# A minibinder against a bacterial metal-binding protein

The surface that the binder covers on this bacterial metal-binding protein is made of a helix, neighbouring strands and adjoining loops, and it mixes nonpolar side chains with charged ones. The binder is a 66-residue protein that presents its second and third helices to this patch.

Target sequence: MLHRRAVLALGLLALAPRRAWAAAPDIDVYSDPSCGCCGAWVRHLEANGFRVRTHDLAADALAALKRARGITDALASCHTALVGGYVVEGHVPAADIRRLIAENAPARGLTVPGMPGGSPGMEGAPRERFDVLLIDLRGGTRPYATY

Starting binder sequence: GRHYYSREAFEEFLREARRALRRFRREGDRDRAEFVEFLINLAEDVRDDPKQAEIAMNLWYDEVAQ

Here is the predicted structure of the unmutated complex.
Amino acid sequence: MLHRRAVLALGLLALAPRRAWAAAPDIDVYSDPSCGCCGAWVRHLEANGFRVRTHDLAADALAALKRARGITDALASCHTALVGGYVVEGHVPAADIRRLIAENAPARGLTVPGMPGGSPGMEGAPRERFDVLLIDLRGGTRPYATY
Amino acid sequence: GRHYYSREAFEEFLREARRALRRFRREGDRDRAEFVEFLINLAEDVRDDPKQAEIAMNLWYDEVAQ
Repeated sequence: MLHRRAVLALGLLALAPRRAWAAAPDIDVYSDPSCGCCGAWVRHLEANGFRVRTHDLAADALAALKRARGITDALASCHTALVGGYVVEGHVPAADIRRLIAENAPARGLTVPGMPGGSPGMEGAPRERFDVLLIDLRGGTRPYATY
Repeated sequence: GRHYYSREAFEEFLREARRALRRFRREGDRDRAEFVEFLINLAEDVRDDPKQAEIAMNLWYDEVAQ
């Protein structure tokens, strides 16, 4: 009875390949109100078909959320998102989030540490090369995408 | 997944979370136990702020109590 959402998903019956937009889960973005960096990133996600909810957390609560999801200081950015059971830290391109979800890879999530210029939401800063890192289930990292 | 704040809903979430914490500890599920412990601590710290309390409630329902 409490599985009405699973039943509704079954009732869709659209067996053909579908647009990724219809399958994309909601993204919950957590940020400290004193840090103004996430708004442009949120617009990037919305432009790429995600529904985004934003939440203001006090800085110490946000730091605790990061630790609870395996985001160390070295991996941290200004905002933290939760999507599809994954943590997504910082200015991660929407395409990489969508690919991770579609692959259903065993991982904690993705991070772009810091705020590299040219990453999504940082287009006004001088361009830098940056990696998107995959955080595995044991907290190790490896390159997932390079820009 | 929208759970709106009320004192009754908040206290019910805390009761459920505390039961889950005990269960996860018994089962040896360290990752979920640590996350639920974080949620309980957050909820207690912010219980007098309805907006923050609502965030803690929805983290519980979205990430644990599915």

All structures and binding outcomes described here come from computer prediction rather than experiment. Each design is built on the best design so far and compared with it. Swaps are always in the binder, and target residues are identified as such.

## Phe38→His + Asp62→Leu

With Phe38→His + Asp62→Leu, the binder is predicted to bind far less avidly. In the starting design, Phe38 rests on target Ala64, Leu65 and Ala68, while Asp62 forms a salt bridge with target Arg53. The variant has no reliable pose; either a more polar ring or the lost charge could be responsible.

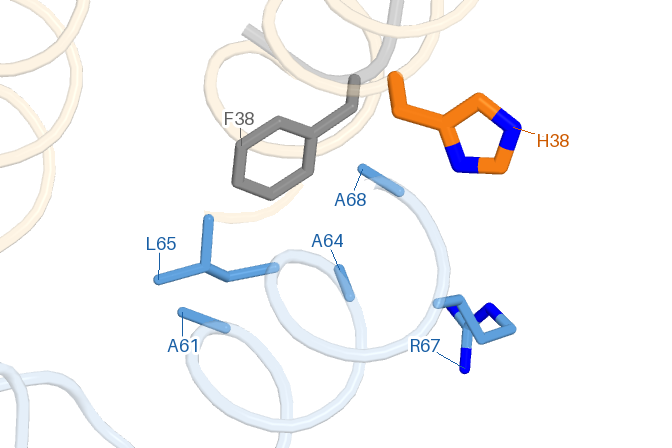
Phe38→His beside target Ala61, Ala64, Leu65, Arg67 and Ala68, with the old side chain gray, the new one orange and target residues blue. These views use one predicted model apiece and draw its polar contacts as dashes; the description keeps to bonds found in a majority of the models.

## Phe38→Met + Leu59→Phe

If Phe38→Met + Leu59→Phe is introduced, binding is expected to weaken sharply. One swap removes a ring from the target helix, and the other adds bulk where Leu59 meets target Tyr30. No convincing complex emerges, and the two effects cannot be separated.

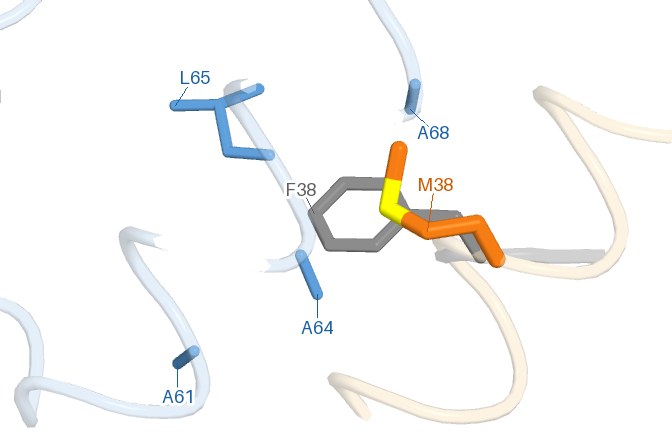
Phe38→Met, overlaid on the earlier pose, near target Ala61, Ala64, Leu65 and Ala68.

## Arg2→Tyr + Leu59→Phe

The forecast for Arg2→Tyr + Leu59→Phe is a large setback. Replacing Arg2 should relieve repulsion from target Arg53, yet the binder cannot be placed confidently. Phe59 recurs here, which suggests, without proving, that it fits poorly against target Tyr30.

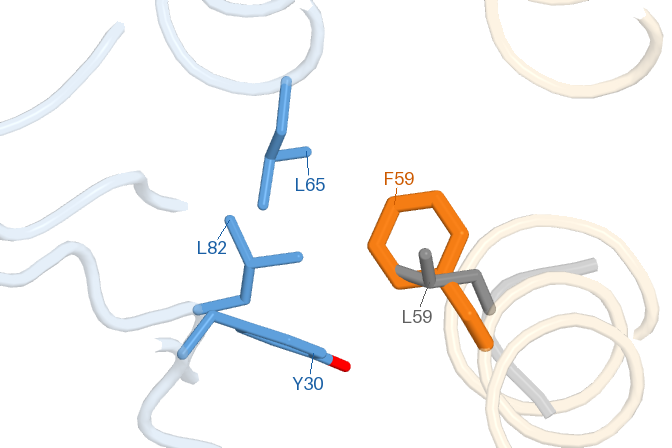
Leu59→Phe, overlaid on the earlier pose, near target Tyr30, Leu65 and Leu82.

## Asp62→Glu

The predicted affinity of the Asp62→Glu variant comes out behind that of the starting design. The longer acid still pairs with target Arg53 and still lies near the like charge of target Asp28, so the contacts do not explain the loss.

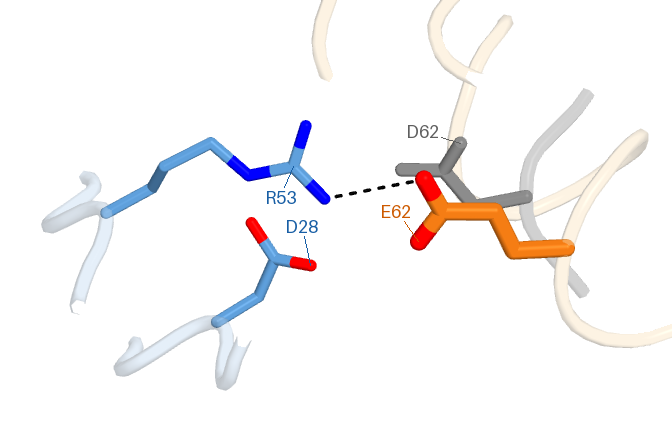
Asp62→Glu with target Asp28 and Arg53.

## Arg2→Asn + Leu59→Lys

The binder bearing Arg2→Asn + Leu59→Lys is modelled as engaging the target far less tightly, with no dependable pose. Placing a charge where leucine meets target Tyr30 is plausibly costly, although the loop swap at position 2 may contribute.

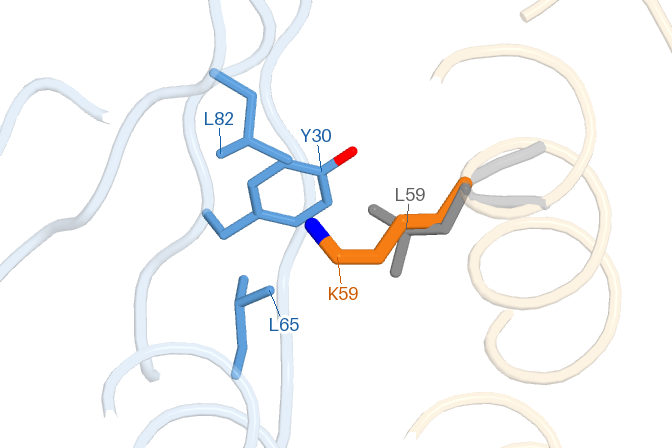
Leu59→Lys, overlaid on the earlier pose, near target Tyr30, Leu65 and Leu82.

## Phe35→Leu

According to the prediction, Phe35→Leu makes the binder much worse at holding the target. Phe35, on the second helix, lies against target Ala68 and Arg69, and with leucine the binding mode becomes uncertain. Nonpolar character alone seems insufficient without the broad, flat ring.

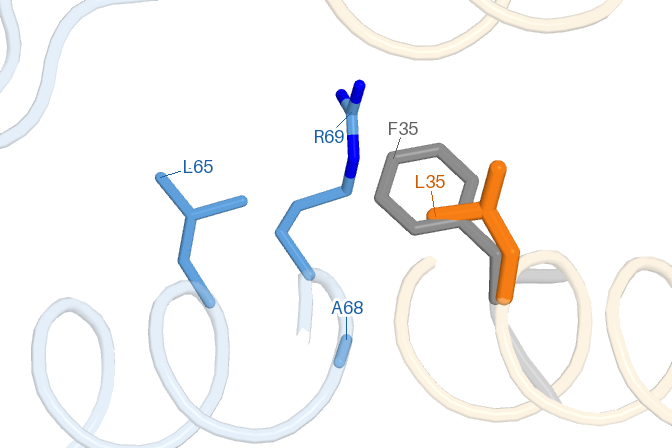
Phe35→Leu, overlaid on the earlier pose, near target Leu65, Ala68 and Arg69.

## Asp31→Tyr

With Asp31→Tyr, the binder is predicted to bind far more avidly. Asp31, on the second helix, has no lasting partner. Tyrosine packs against target Arg69 and Arg108 and hydrogen-bonds to Arg69, including its backbone. Aromatic rings suit the flat charged groups of arginines, which probably explains the gain. Elsewhere, Arg2 moves away from target Arg53, and Ile55 loses its packing against target Tyr30 and His55. The swap is carried forward.

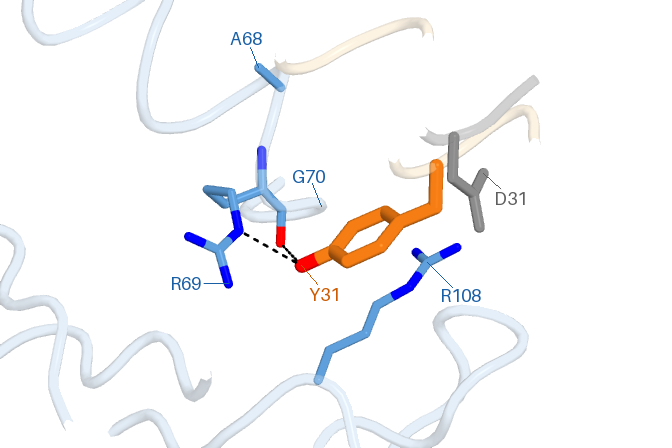
Asp31→Tyr with target Ala68, Arg69, Gly70 and Arg108.

## Arg32→Asn + Asp45→Lys

If Arg32→Asn + Asp45→Lys is introduced, binding is expected to improve. Neither original residue, both on the second helix, touches the target steadily. Lys45 now forms a salt bridge with target Asp60, while Asn32 only grazes target Arg69. The charge pair is the likelier cause, though neither swap is tested alone. Both are kept alongside Tyr31.

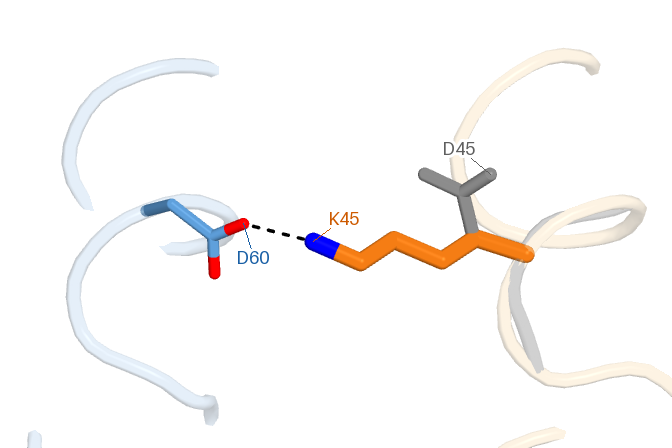
Asp45→Lys with target Asp60.

## Leu59→Val

The computed result for Leu59→Val is a large setback. Valine still meets target Tyr30, but Gln52 loses its hydrogen bond to the backbone of target Asp56, and Ile55 settles against target His55. The shorter, branched side chain may shift how the third helix sits.

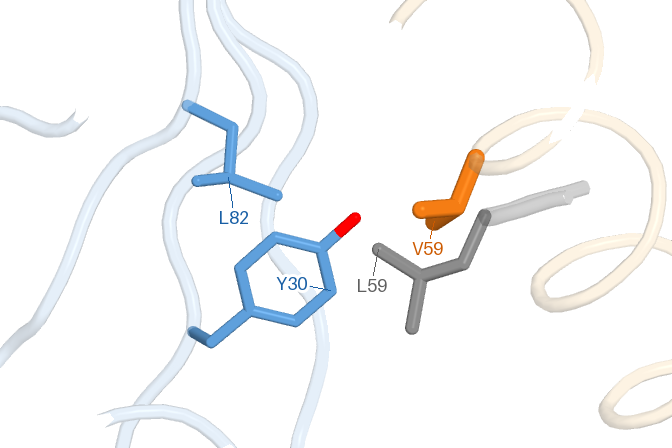
Leu59→Val with target Tyr30 and Leu82.

## Tyr31→Leu + Glu63→Ala

The predicted affinity of the Tyr31→Leu + Glu63→Ala variant falls far behind the best design so far. It gives up the ring against target Arg69 and Arg108 and trims the side chain lying on target Leu82. Either loss could account for the absence of a reliable pose.

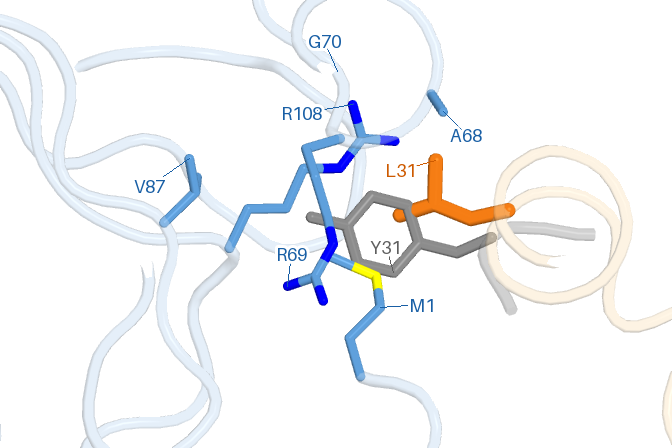
Tyr31→Leu among target residues including Arg69, Val87 and Arg108.

## Tyr31→Asp + Glu63→Phe

The binder bearing Tyr31→Asp + Glu63→Phe is expected to engage the target far less tightly, and its placement is uncertain. Restoring aspartate undoes a large earlier gain, so this design says little about phenylalanine beside target Leu82.

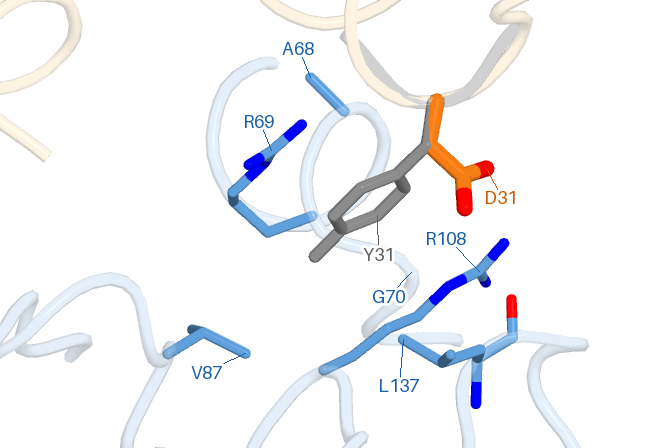
Tyr31→Asp, overlaid on the earlier pose, near target residues including Arg69 and Arg108.

## Asn32→Tyr + Gln52→Met

According to the prediction, Asn32→Tyr + Gln52→Met leaves the binder much worse at holding the target. Tyr32 finds no steady partner. Met52 merely brushes target Asp56 and Leu57, and its side chain cannot donate glutamine's hydrogen bond to the target backbone. That loss is a plausible cause, and an added bond from Tyr31 to target Arg69 does not compensate.

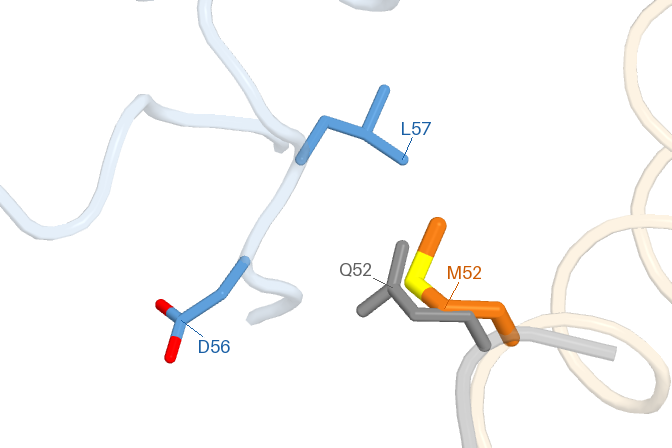
Gln52→Met with target Asp56 and Leu57.

## Tyr31→Phe + Leu42→Phe

With Tyr31→Phe + Leu42→Phe, the binder is predicted to bind about as before. Phe31 keeps the packing against target Arg69 and Arg108 but loses the hydrogen bonds. Where Leu42 scarcely reaches target Ala61, Phe42 covers it and target Leu57, which Ile55 now also presses against. A loss and a gain may cancel, and neither swap is adopted from this design.

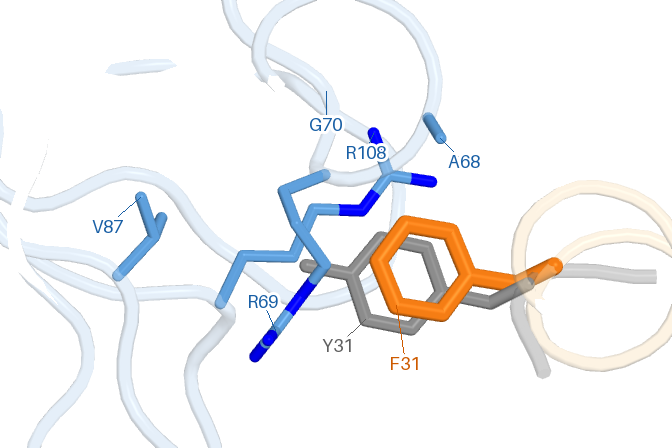
Tyr31→Phe with target Ala68, Arg69, Gly70, Val87 and Arg108.

## Tyr31→Ile + Phe38→Trp

If Tyr31→Ile + Phe38→Trp is introduced, modelled binding weakens greatly and no clear pose remains. Isoleucine offers the target arginines no ring, and tryptophan may be too large for the patch at target Ala64, Leu65 and Ala68.

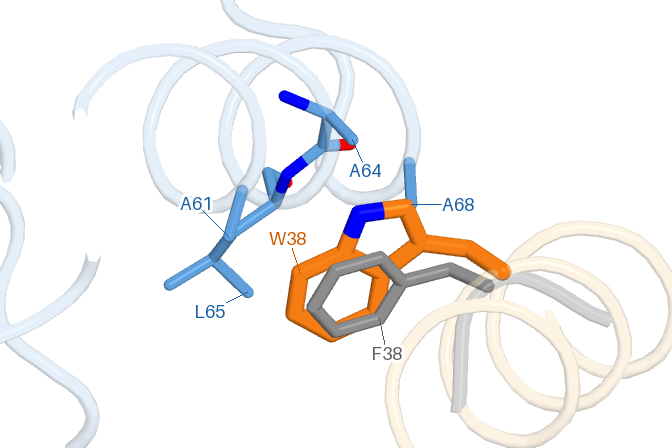
Phe38→Trp, overlaid on the earlier pose, near target Ala61, Ala64, Leu65 and Ala68.

## Phe35→Ala + Gln52→Lys

The forecast for Phe35→Ala + Gln52→Lys is a severe setback. The swaps remove both the ring against target Leu65 and Arg69 and the amide bonded to target Asp56. With no trustworthy complex, the share of each is unknown.

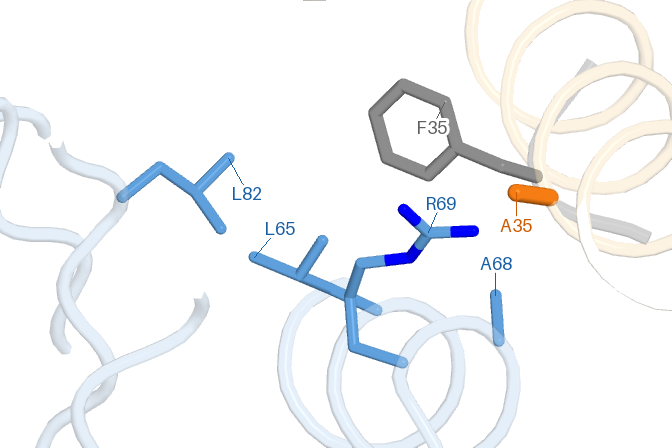
Phe35→Ala, overlaid on the earlier pose, near target Leu65, Ala68, Arg69 and Leu82.

## Phe35→Leu + Ile55→Phe

The computed affinity of the Phe35→Leu + Ile55→Phe variant comes out far behind, without a settled pose. Ile55 only skims target Tyr30, His55, Asp56 and Leu57. A ring there fails to rescue Leu35, which is already damaging on its own in the starting design.

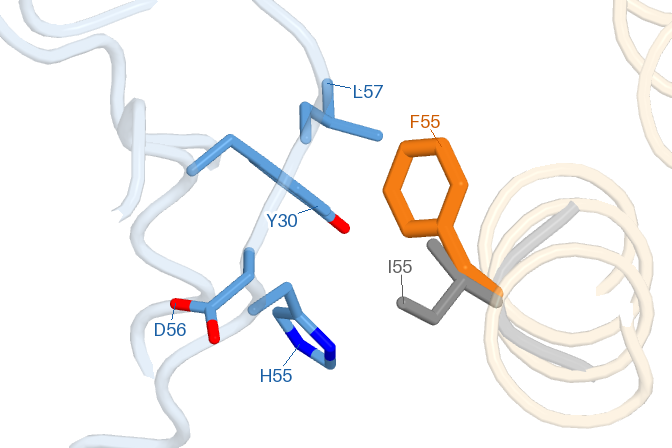
Ile55→Phe with target Tyr30, His55, Asp56 and Leu57.

## Leu42→Phe + Leu59→Met

The binder bearing Leu42→Phe + Leu59→Met is predicted to engage the target more tightly than the best design so far. Phe42 again covers target Leu57 and Ala61, this time with Tyr31 in place. Met59 preserves the contact with target Tyr30, and Phe35 gains one with target Leu82. The ring probably fills spare room, while flexible, unbranched methionine may adapt where valine cannot. Both swaps are kept, and neither can claim the gain alone.

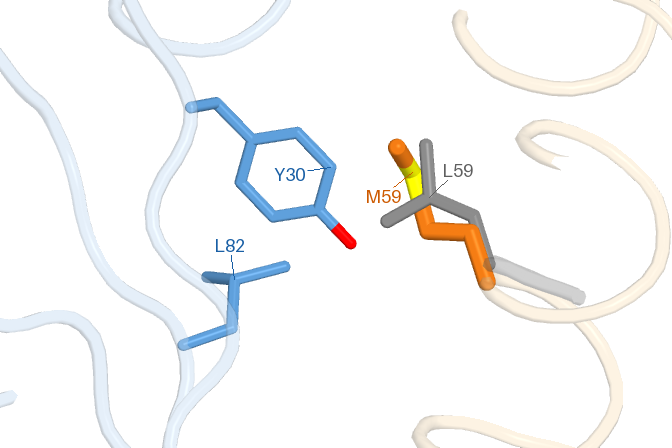
Leu59→Met with target Tyr30 and Leu82.

## Phe42→Tyr + Lys45→Leu

According to the prediction, Phe42→Tyr + Lys45→Leu makes the binder worse at holding the target. Tyr42 retains the packing against target Leu57 and Ala61, but Leu45 makes no lasting contact. The lost salt bridge to target Asp60 is the simplest explanation, though the added hydroxyl may also matter.

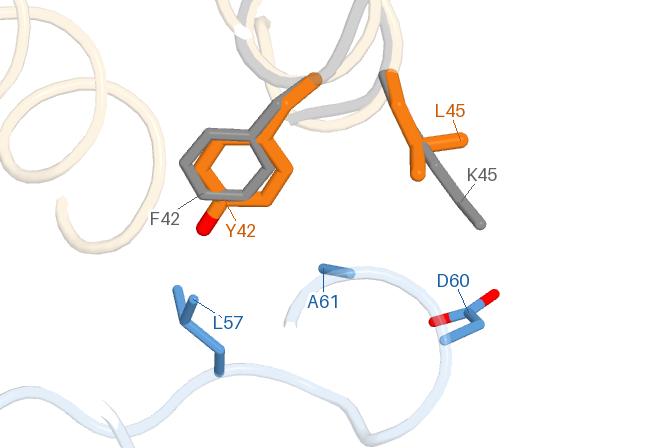
Phe42→Tyr + Lys45→Leu with target Leu57, Asp60 and Ala61.

## What the target wants from a binder

The best design overall carries Asp31→Tyr + Arg32→Asn + Leu42→Phe + Asp45→Lys + Leu59→Met. It is predicted to bind far better than the starting design, with a confidently modelled interface.

Final binder sequence: GRHYYSREAFEEFLREARRALRRFRREGDRYNAEFVEFLINFAEKVRDDPKQAEIAMNMWYDEVAQ

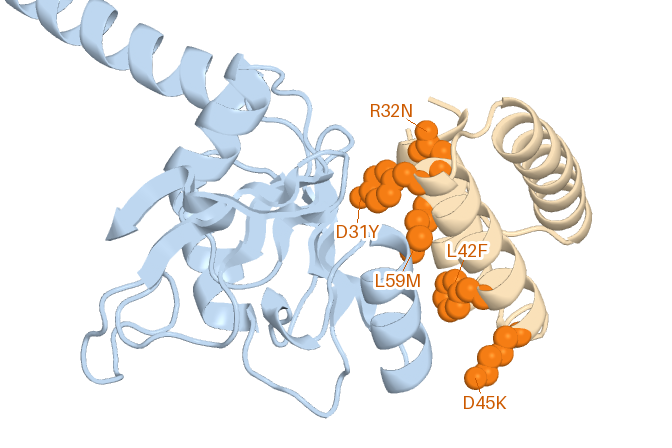
The whole final complex, with the target pale blue, the binder pale orange and side chains that differ from the start as orange spheres.

The predictions favor a row of aromatic rings along the binder's second helix: Tyr31 against target Arg69 and Arg108, Phe35 and Phe38 around target Leu65, and Phe42 over target Leu57 and Ala61. A positive charge at position 45 ends the row opposite target Asp60. Positions 31 and 35 have the firmest evidence, because single swaps isolate them.

On the third helix, the predictions favor a hydrogen-bonding glutamine at 52, methionine or leucine at 59 against target Tyr30, and aspartate rather than glutamate at 62 beside target Arg53. They argue against removing the ring at 31 or 35, or shortening 59 to valine. More tentatively, since the evidence comes from paired swaps, they also disfavor replacing Phe38, Gln52 or Glu63, and putting phenylalanine or lysine at 59.